# Substitutions in a helical minibinder against GamL

A phenylalanine projected from a helix of GamL, the host nuclease inhibitor from Enterobacterales, and both helices of a 65-residue minibinder leaned on its ring. Around it lay a largely hydrophobic surface of helices and loops. All the structures and binding outcomes described here were computed, and none was measured.

Target sequence: MRRFLNFDRVEQLRNDAAAVDAKRKEWICDKADQLARQFPECAMDFYRTSLAMSPYDVGLHTDKAQDAYAVFVETVCLAQAEKLYSDKYFLGEVA

Starting binder: SEEERREAEEALDRFVYEALVDLIERKIRGPQSPEERAKLLSAARRLARELTAAGMRIIDRVLGQ

Structure prediction before any mutation:
Amino acid sequence: MRRFLNFDRVEQLRNDAAAVDAKRKEWICDKADQLARQFPECAMDFYRTSLAMSPYDVGLHTDKAQDAYAVFVETVCLAQAEKLYSDKYFLGEVA
Amino acid sequence: SEEERREAEEALDRFVYEALVDLIERKIRGPQSPEERAKLLSAARRLARELTAAGMRIIDRVLGQ
């Protein structure tokens, strides 16, 4: 029964940490979306801008290839956004 | 991080796979001259190499190591 002050303090710290984590995740997702706009919207344009080689058309127009391209872009941009957050807001582990 | 790099590499592998699957199924399966089939196979191999290389260059720049 005399542990209520300790429980209240621990619970407050948990709530604060969850709020910070939620804001962190929101920032990272928003930044990743912003970074993704710098990528070509479709896989064929990515191929043409990255390789500047043969115009030989391959399966880059399929829904499955476009979906996989979008996942790749999202994955890279989320990783980049997390790195930017760490460099800017977690230097020295200050939120 | 090492986990983030692994995830990005897996996503790249899926992208390259899906680009190749359609090429193989739609372009190679039909009746083609031997010359046209050889051209399509050469394009598929080049696509795989070039897309993978382009994607890995991006991963290396974004994630650093």

That phenylalanine, target F72, met binder A11 and L12 from helix 1 and I59 from helix 2. Nearby, binder F15 sat among target A43, F46, L60, A68 and Y69, while binder L51, A54 and I58 also covered target F46. Each round altered the baseline, meaning the best design so far, and was judged against it.

## Round 1: L12->V/A54->F

L12->V/A54->F appeared strongly detrimental to predicted binding. The binder's new V12 still met target F72, its F54 still met target F46, and its I58 gained contact with target F72, so the contacts did not explain the drop. Valine is a poorer helix former than leucine, and phenylalanine may have crowded an alanine-sized space, but neither was tested alone.

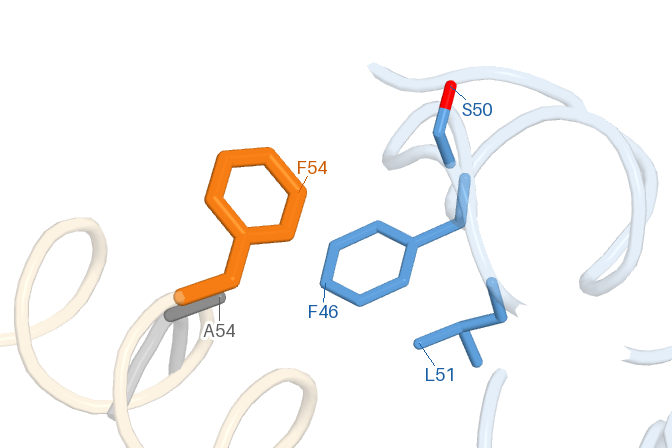
Binder A54->F beside target F46, S50 and L51, with the old side chain in gray, the new one in orange and target residues in blue. Throughout, dashed lines are the polar contacts of just the one model drawn; some don't hold up in repeat predictions, and the text doesn't count them.

## Round 2: R46->K

As for R46->K, the binder was predicted to hold the target far more loosely. This helix 2 arginine had made no consistent target contact, and the lysine variant could not be placed reliably. With the charge preserved, I saw no clear explanation.

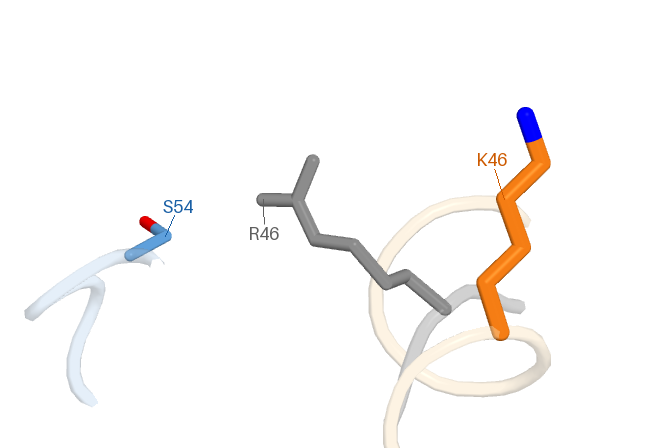
Binder R46->K near target S54, with the variant superposed on the earlier pose.

## Round 3: L40->G

Under L40->G, predicted binding was much worse. Binder L40, in helix 2, had no persistent partner on the target, yet without it the complex had no well-defined arrangement. Glycine removes the side chain and loosens a helix, so the binder's own fold may have suffered.

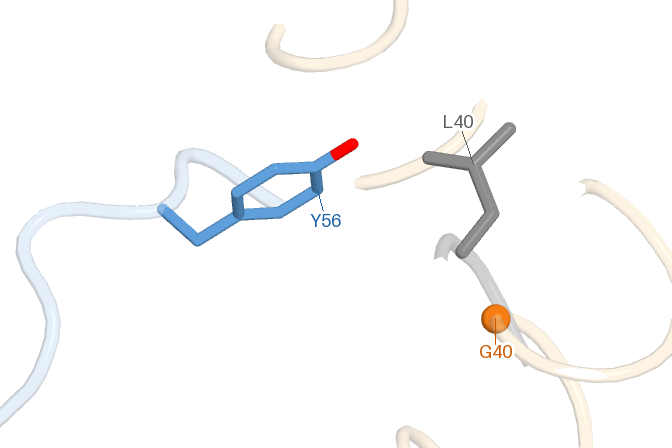
Binder L40->G near target Y56, with the variant overlaid on the earlier pose.

## Round 4: L40->M

L40->M looked highly damaging to modelled binding. Again the binder's position became uncertain. Methionine is hydrophobic and comfortable in helices, so backbone flexibility could not account for both results at this position. Perhaps leucine's branched shape mattered to packing within the binder.

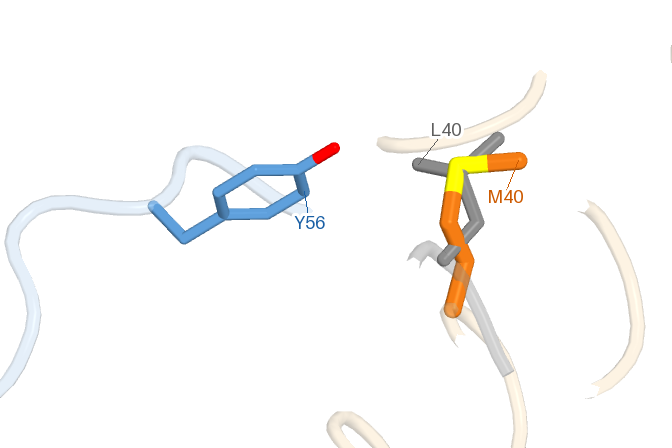
Binder L40->M near target Y56, shown in the earlier design's pose.

## Round 5: E18->K

With E18->K, the binder was expected to bind about as well as the baseline, which was retained. Lysine lay against target K64, A65 and A68, just as the helix 1 glutamate had. Since reversing the charge beside a target lysine made little difference, electrostatics probably counted for little here.

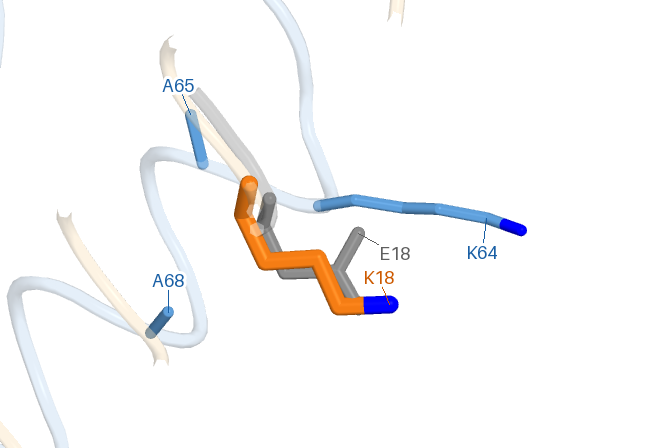
Binder E18->K alongside target K64, A65 and A68.

## Round 6: R14->W/E50->M

Under R14->W/E50->M, computed binding was far worse. Binder R14 had only grazed target A68, and binder E50 had rested on target L51. The variant had no dependable placement. Trading charged side chains for hydrophobic ones on both helices may have blurred the distinction between the binding and solvent faces, though the effects could not be separated.

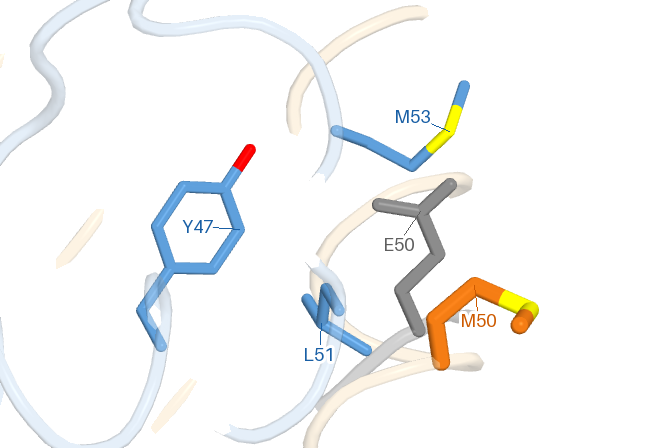
Binder E50->M near target Y47, L51 and M53, superposed on the earlier pose.

## Round 7: F15->E

F15->E appeared severely detrimental to predicted binding. The helix 1 ring had occupied the pocket lined by target A43, F46, L60, A68 and Y69. The variant docked differently, its glutamate merely brushing target T75 and A79. The likely reason was that a carboxylate is costly to bury and cannot replace aromatic packing.

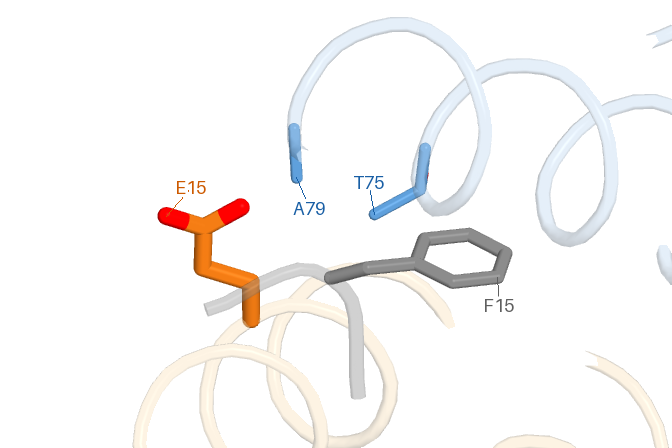
Binder F15->E near target T75 and A79, with the old binder overlaid on the new pose.

## Round 8: D22->P

In the case of D22->P, modelled binding was much like that of the baseline, and the substitution was not kept. The binder's aspartate had touched target T62, whereas proline touched G59 in the same target loop. Proline often disrupts helices, but this part of helix 1 seemed to accommodate it.

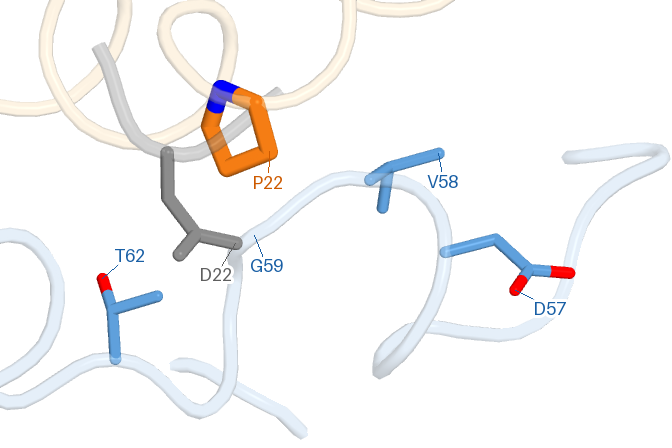
Binder D22->P beside target D57, V58, G59 and T62.

## Round 9: L12->P

Under L12->P, predicted binding was much poorer. Binder L12 had pressed against target F72, and the proline variant found no convincing way to dock. Proline probably cost both the leucine's reach and a backbone hydrogen bond, in the stretch of helix 1 that supported binder F15.

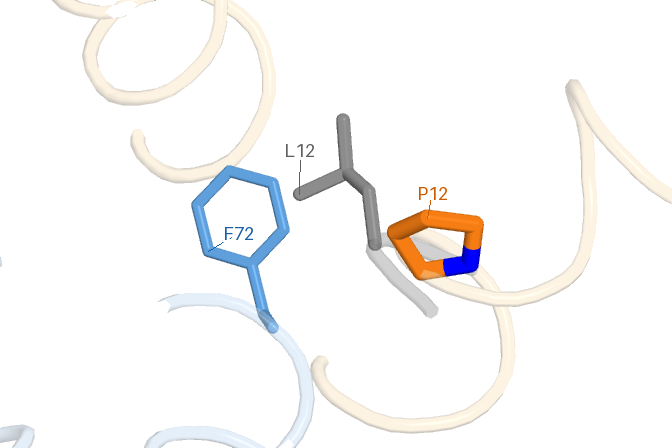
Binder L12->P and target F72, with the variant set on the earlier pose.

## Round 10: A19->S

A19->S appeared strongly beneficial to predicted binding, and it became the baseline. The helix 1 alanine had touched target L60, whereas serine lay against target Y47 and hydrogen-bonded to it. A small hydroxyl plausibly suited this spot by giving the tyrosine a polar partner with little added bulk.

The surroundings adjusted too. Binder F15 exchanged target L60 for Y47, binder D22 reached target H61, and binder R26 hydrogen-bonded to the backbone of target V58. Binder L47 and E50 let go of target V58 and L51, respectively. The gain may therefore have reflected this resettling as well as the serine's own bond.

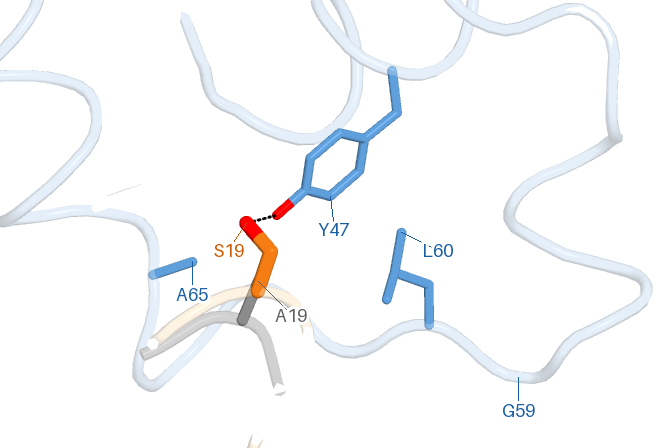
Binder A19->S among target Y47, G59, L60 and A65.

## Round 11: A11->F/I59->L

With A11->F/I59->L, the binder was predicted to bind far more loosely than the S19 baseline. Binder F11 extended beyond target F72 to V71 and T75, and binder L59 kept the isoleucine's contact with target F72. However, binder I58 lost target F72, binder D22 lost target H61, and the hydrogen bond from binder R26 disappeared. Changed bulk around the target's ring may have pried at the interface, though either substitution could have been responsible.

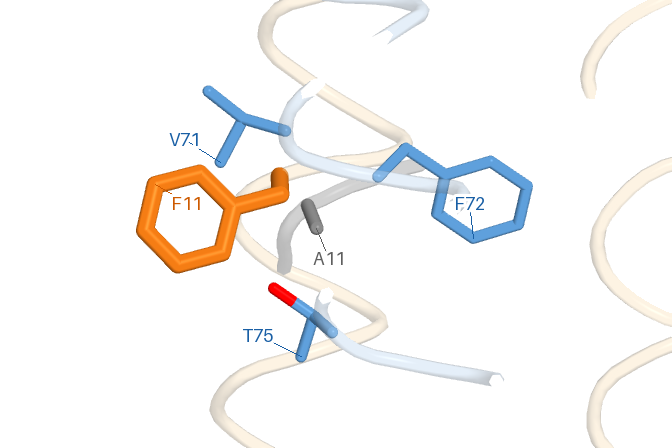
Binder A11->F against target V71, F72 and T75.

## Round 12: A8->P/K27->R

Under A8->P/K27->R, computed binding was better, and both substitutions joined S19 in the baseline. Binder A8 had skimmed target F72, T75 and V76, while proline settled its compact ring on T75. At the other end of helix 1, K27 had lacked a steady partner, and arginine just reached target D57, V58 and G59.

Binder L23 gained target V58, although binder R26 lost its hydrogen bond there. Binder E4 left target A79 and the like-charged target E82. Closer packing and reduced repulsion were both plausible, and this round could not divide the credit between the substitutions.

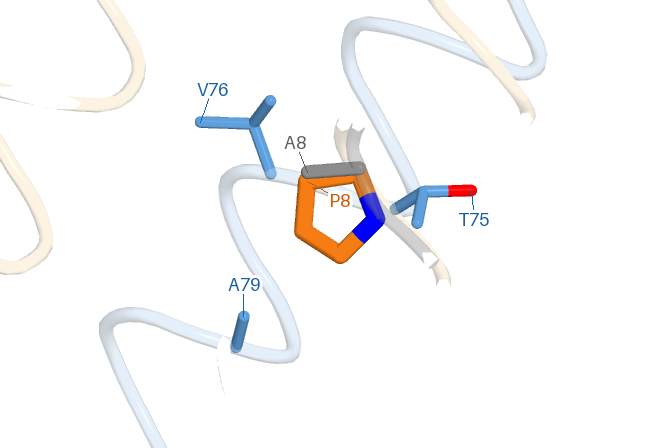
Binder A8->P beside target T75, V76 and A79.

## Round 13: R14->G/L51->Q

R14->G/L51->Q looked very harmful to modelled binding. Binder R14 had lightly touched target A68, while binder L51 had nestled against the target's F46, Y47 and L51. No trustworthy complex emerged for the variant. A polar amide would suit that hydrophobic patch poorly, and glycine could have weakened helix 1, so either might have contributed.

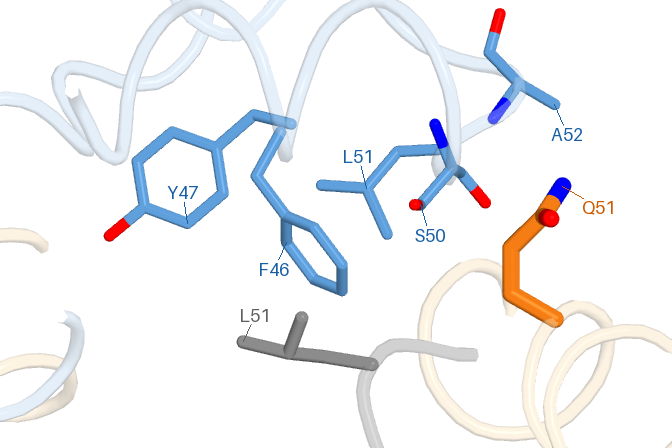
Binder L51->Q near target F46, Y47, S50, L51 and A52, superposed on the earlier pose.

## Round 14: S19->Y/V62->F

As for S19->Y/V62->F, the binder was expected to hold the target more loosely. Binder Y19 still touched target Y47 but lacked the serine's hydrogen bond. Near the end of helix 2, F62 added target Q38 and F39 to the valine's partners, V76 and Q80, and binder I58 also reached target V76. The extra packing apparently did not make up for the lost bond or possible crowding.

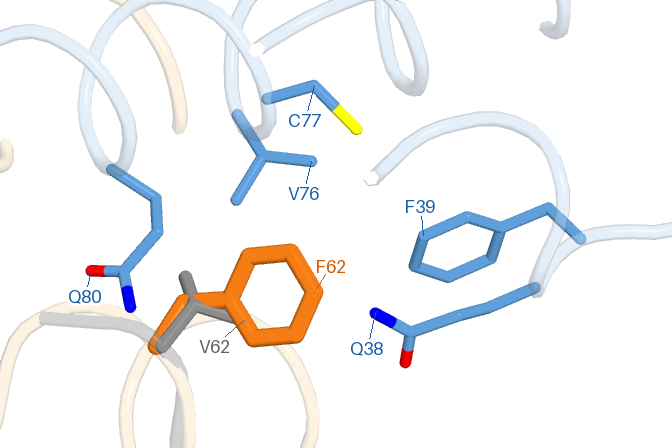
Binder V62->F among target Q38, F39, V76, C77 and Q80.

## Round 15: P8->I/I58->G

Under P8->I/I58->G, predicted binding was worse. Binder I8 met target V76 and A79 in place of T75. Binder I58 had bridged target F39, F46 and F72, whereas glycine scarcely reached F46.

The binder shifted, losing its S19 hydrogen bond and the contacts of its E18 and L23 with target A65 and V58. Its F15 regained target L60, and its E4 returned beside target A79 and E82. I suspected the gap left at position 58, but the paired change prevented a firm assignment.

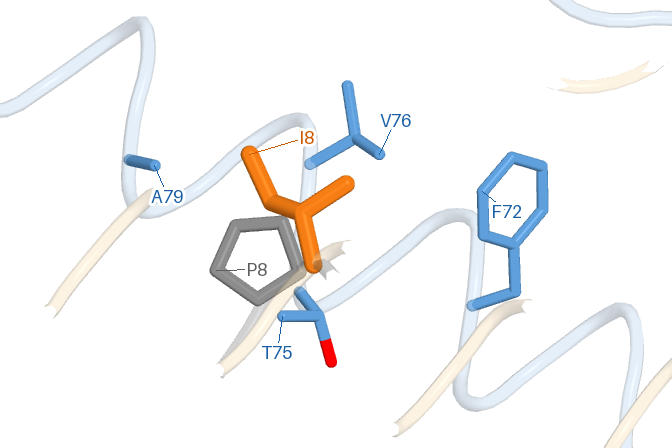
Binder P8->I near target F72, T75, V76 and A79.

## Round 16: E18->A

E18->A appeared inconsequential for predicted binding and was not carried forward. Alanine kept the glutamate's contact with target A65 but not A68, and binder L23 slipped off target V58. Together with the earlier lysine, this suggested that binder position 18 needed neither charge nor length.

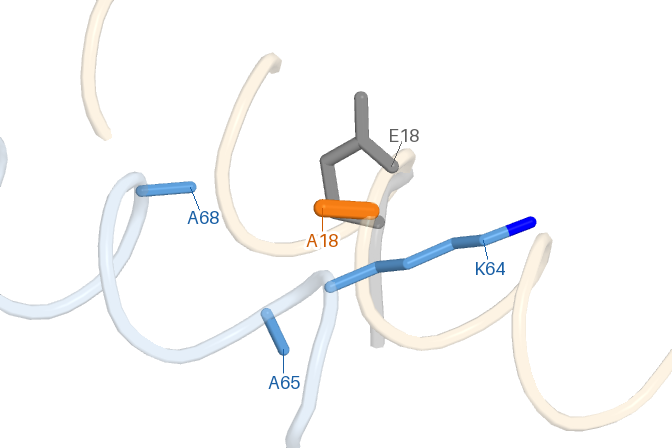
Binder E18->A beside target K64, A65 and A68.

## Round 17: L47->I

With L47->I, the modelled grip on the target was far looser. The helix 2 leucine had rested on target M53 and L60, while isoleucine met target V58 in a shifted complex. Binder V62 gained target Q38, but binder P8 lost target T75, and binder F15 lost target F46 and Y47. Moving the side chain's branch point toward the backbone seemed enough to unseat the aromatic core.

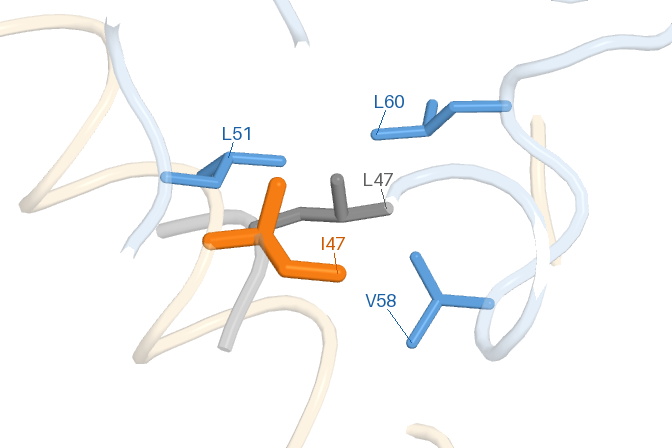
Binder L47->I near target L51, V58 and L60, with the old binder superposed on the new pose.

## Round 18: P8->S

Under P8->S, computed binding was worse, so proline stayed. Serine made no lasting contact where proline had met target T75, and binder L23 lost target V58. Because binder R27 was unchanged, this supported a role for proline's nonpolar ring, at least relative to serine.

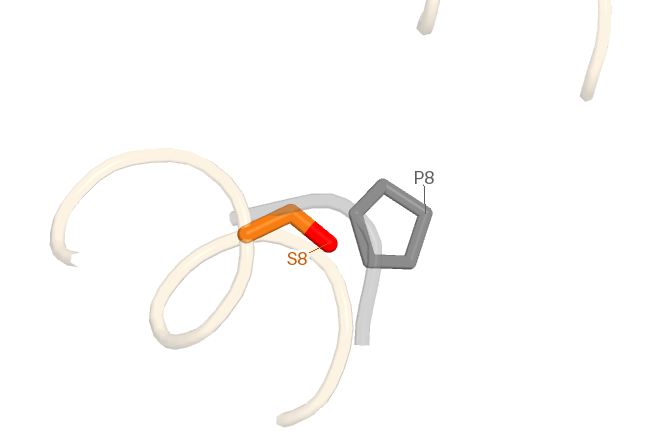
Binder P8->S with the old binder overlaid on the new pose and no target residue near enough to draw.

## The final design

The best design was the round 12 baseline, carrying A8->P/A19->S/K27->R. It was predicted to bind far better than the starting binder, and its interface was modelled with confidence.

Final binder: SEEERREPEEALDRFVYESLVDLIERRIRGPQSPEERAKLLSAARRLARELTAAGMRIIDRVLGQ

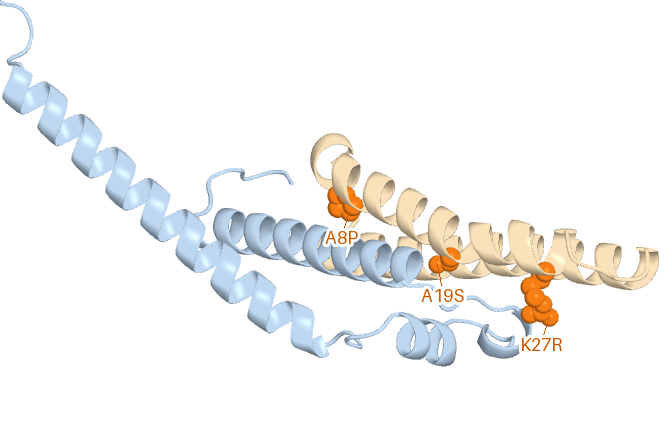
The whole final complex, with the target in pale blue, the binder in pale orange and side chains that differ from the start as orange spheres.

## What GamL wanted from a binder

The predictions favored a closely fitted hydrophobic core over target F46, Y47 and F72, with an aromatic ring at binder position 15. Aliphatic side chains at binder positions 12, 51, 58 and 59 surrounded it, although most of the evidence for them came from paired substitutions. Beside that core, the models preferred a small hydroxyl at binder position 19 for target Y47, leucine at 47 for target M53 and L60, and proline at 8 for target T75. Binder positions 18 and 22 tolerated the replacements tried.

The predictions disfavored charge at binder position 15, proline at 12 and isoleucine at 47. Pairs that put aromatic bulk at binder positions 11, 19, 54 or 62 also fared worse, even when they added contacts. Finally, the models favored leaving binder L40 and R46 alone, although neither had a steady target contact when it was tested.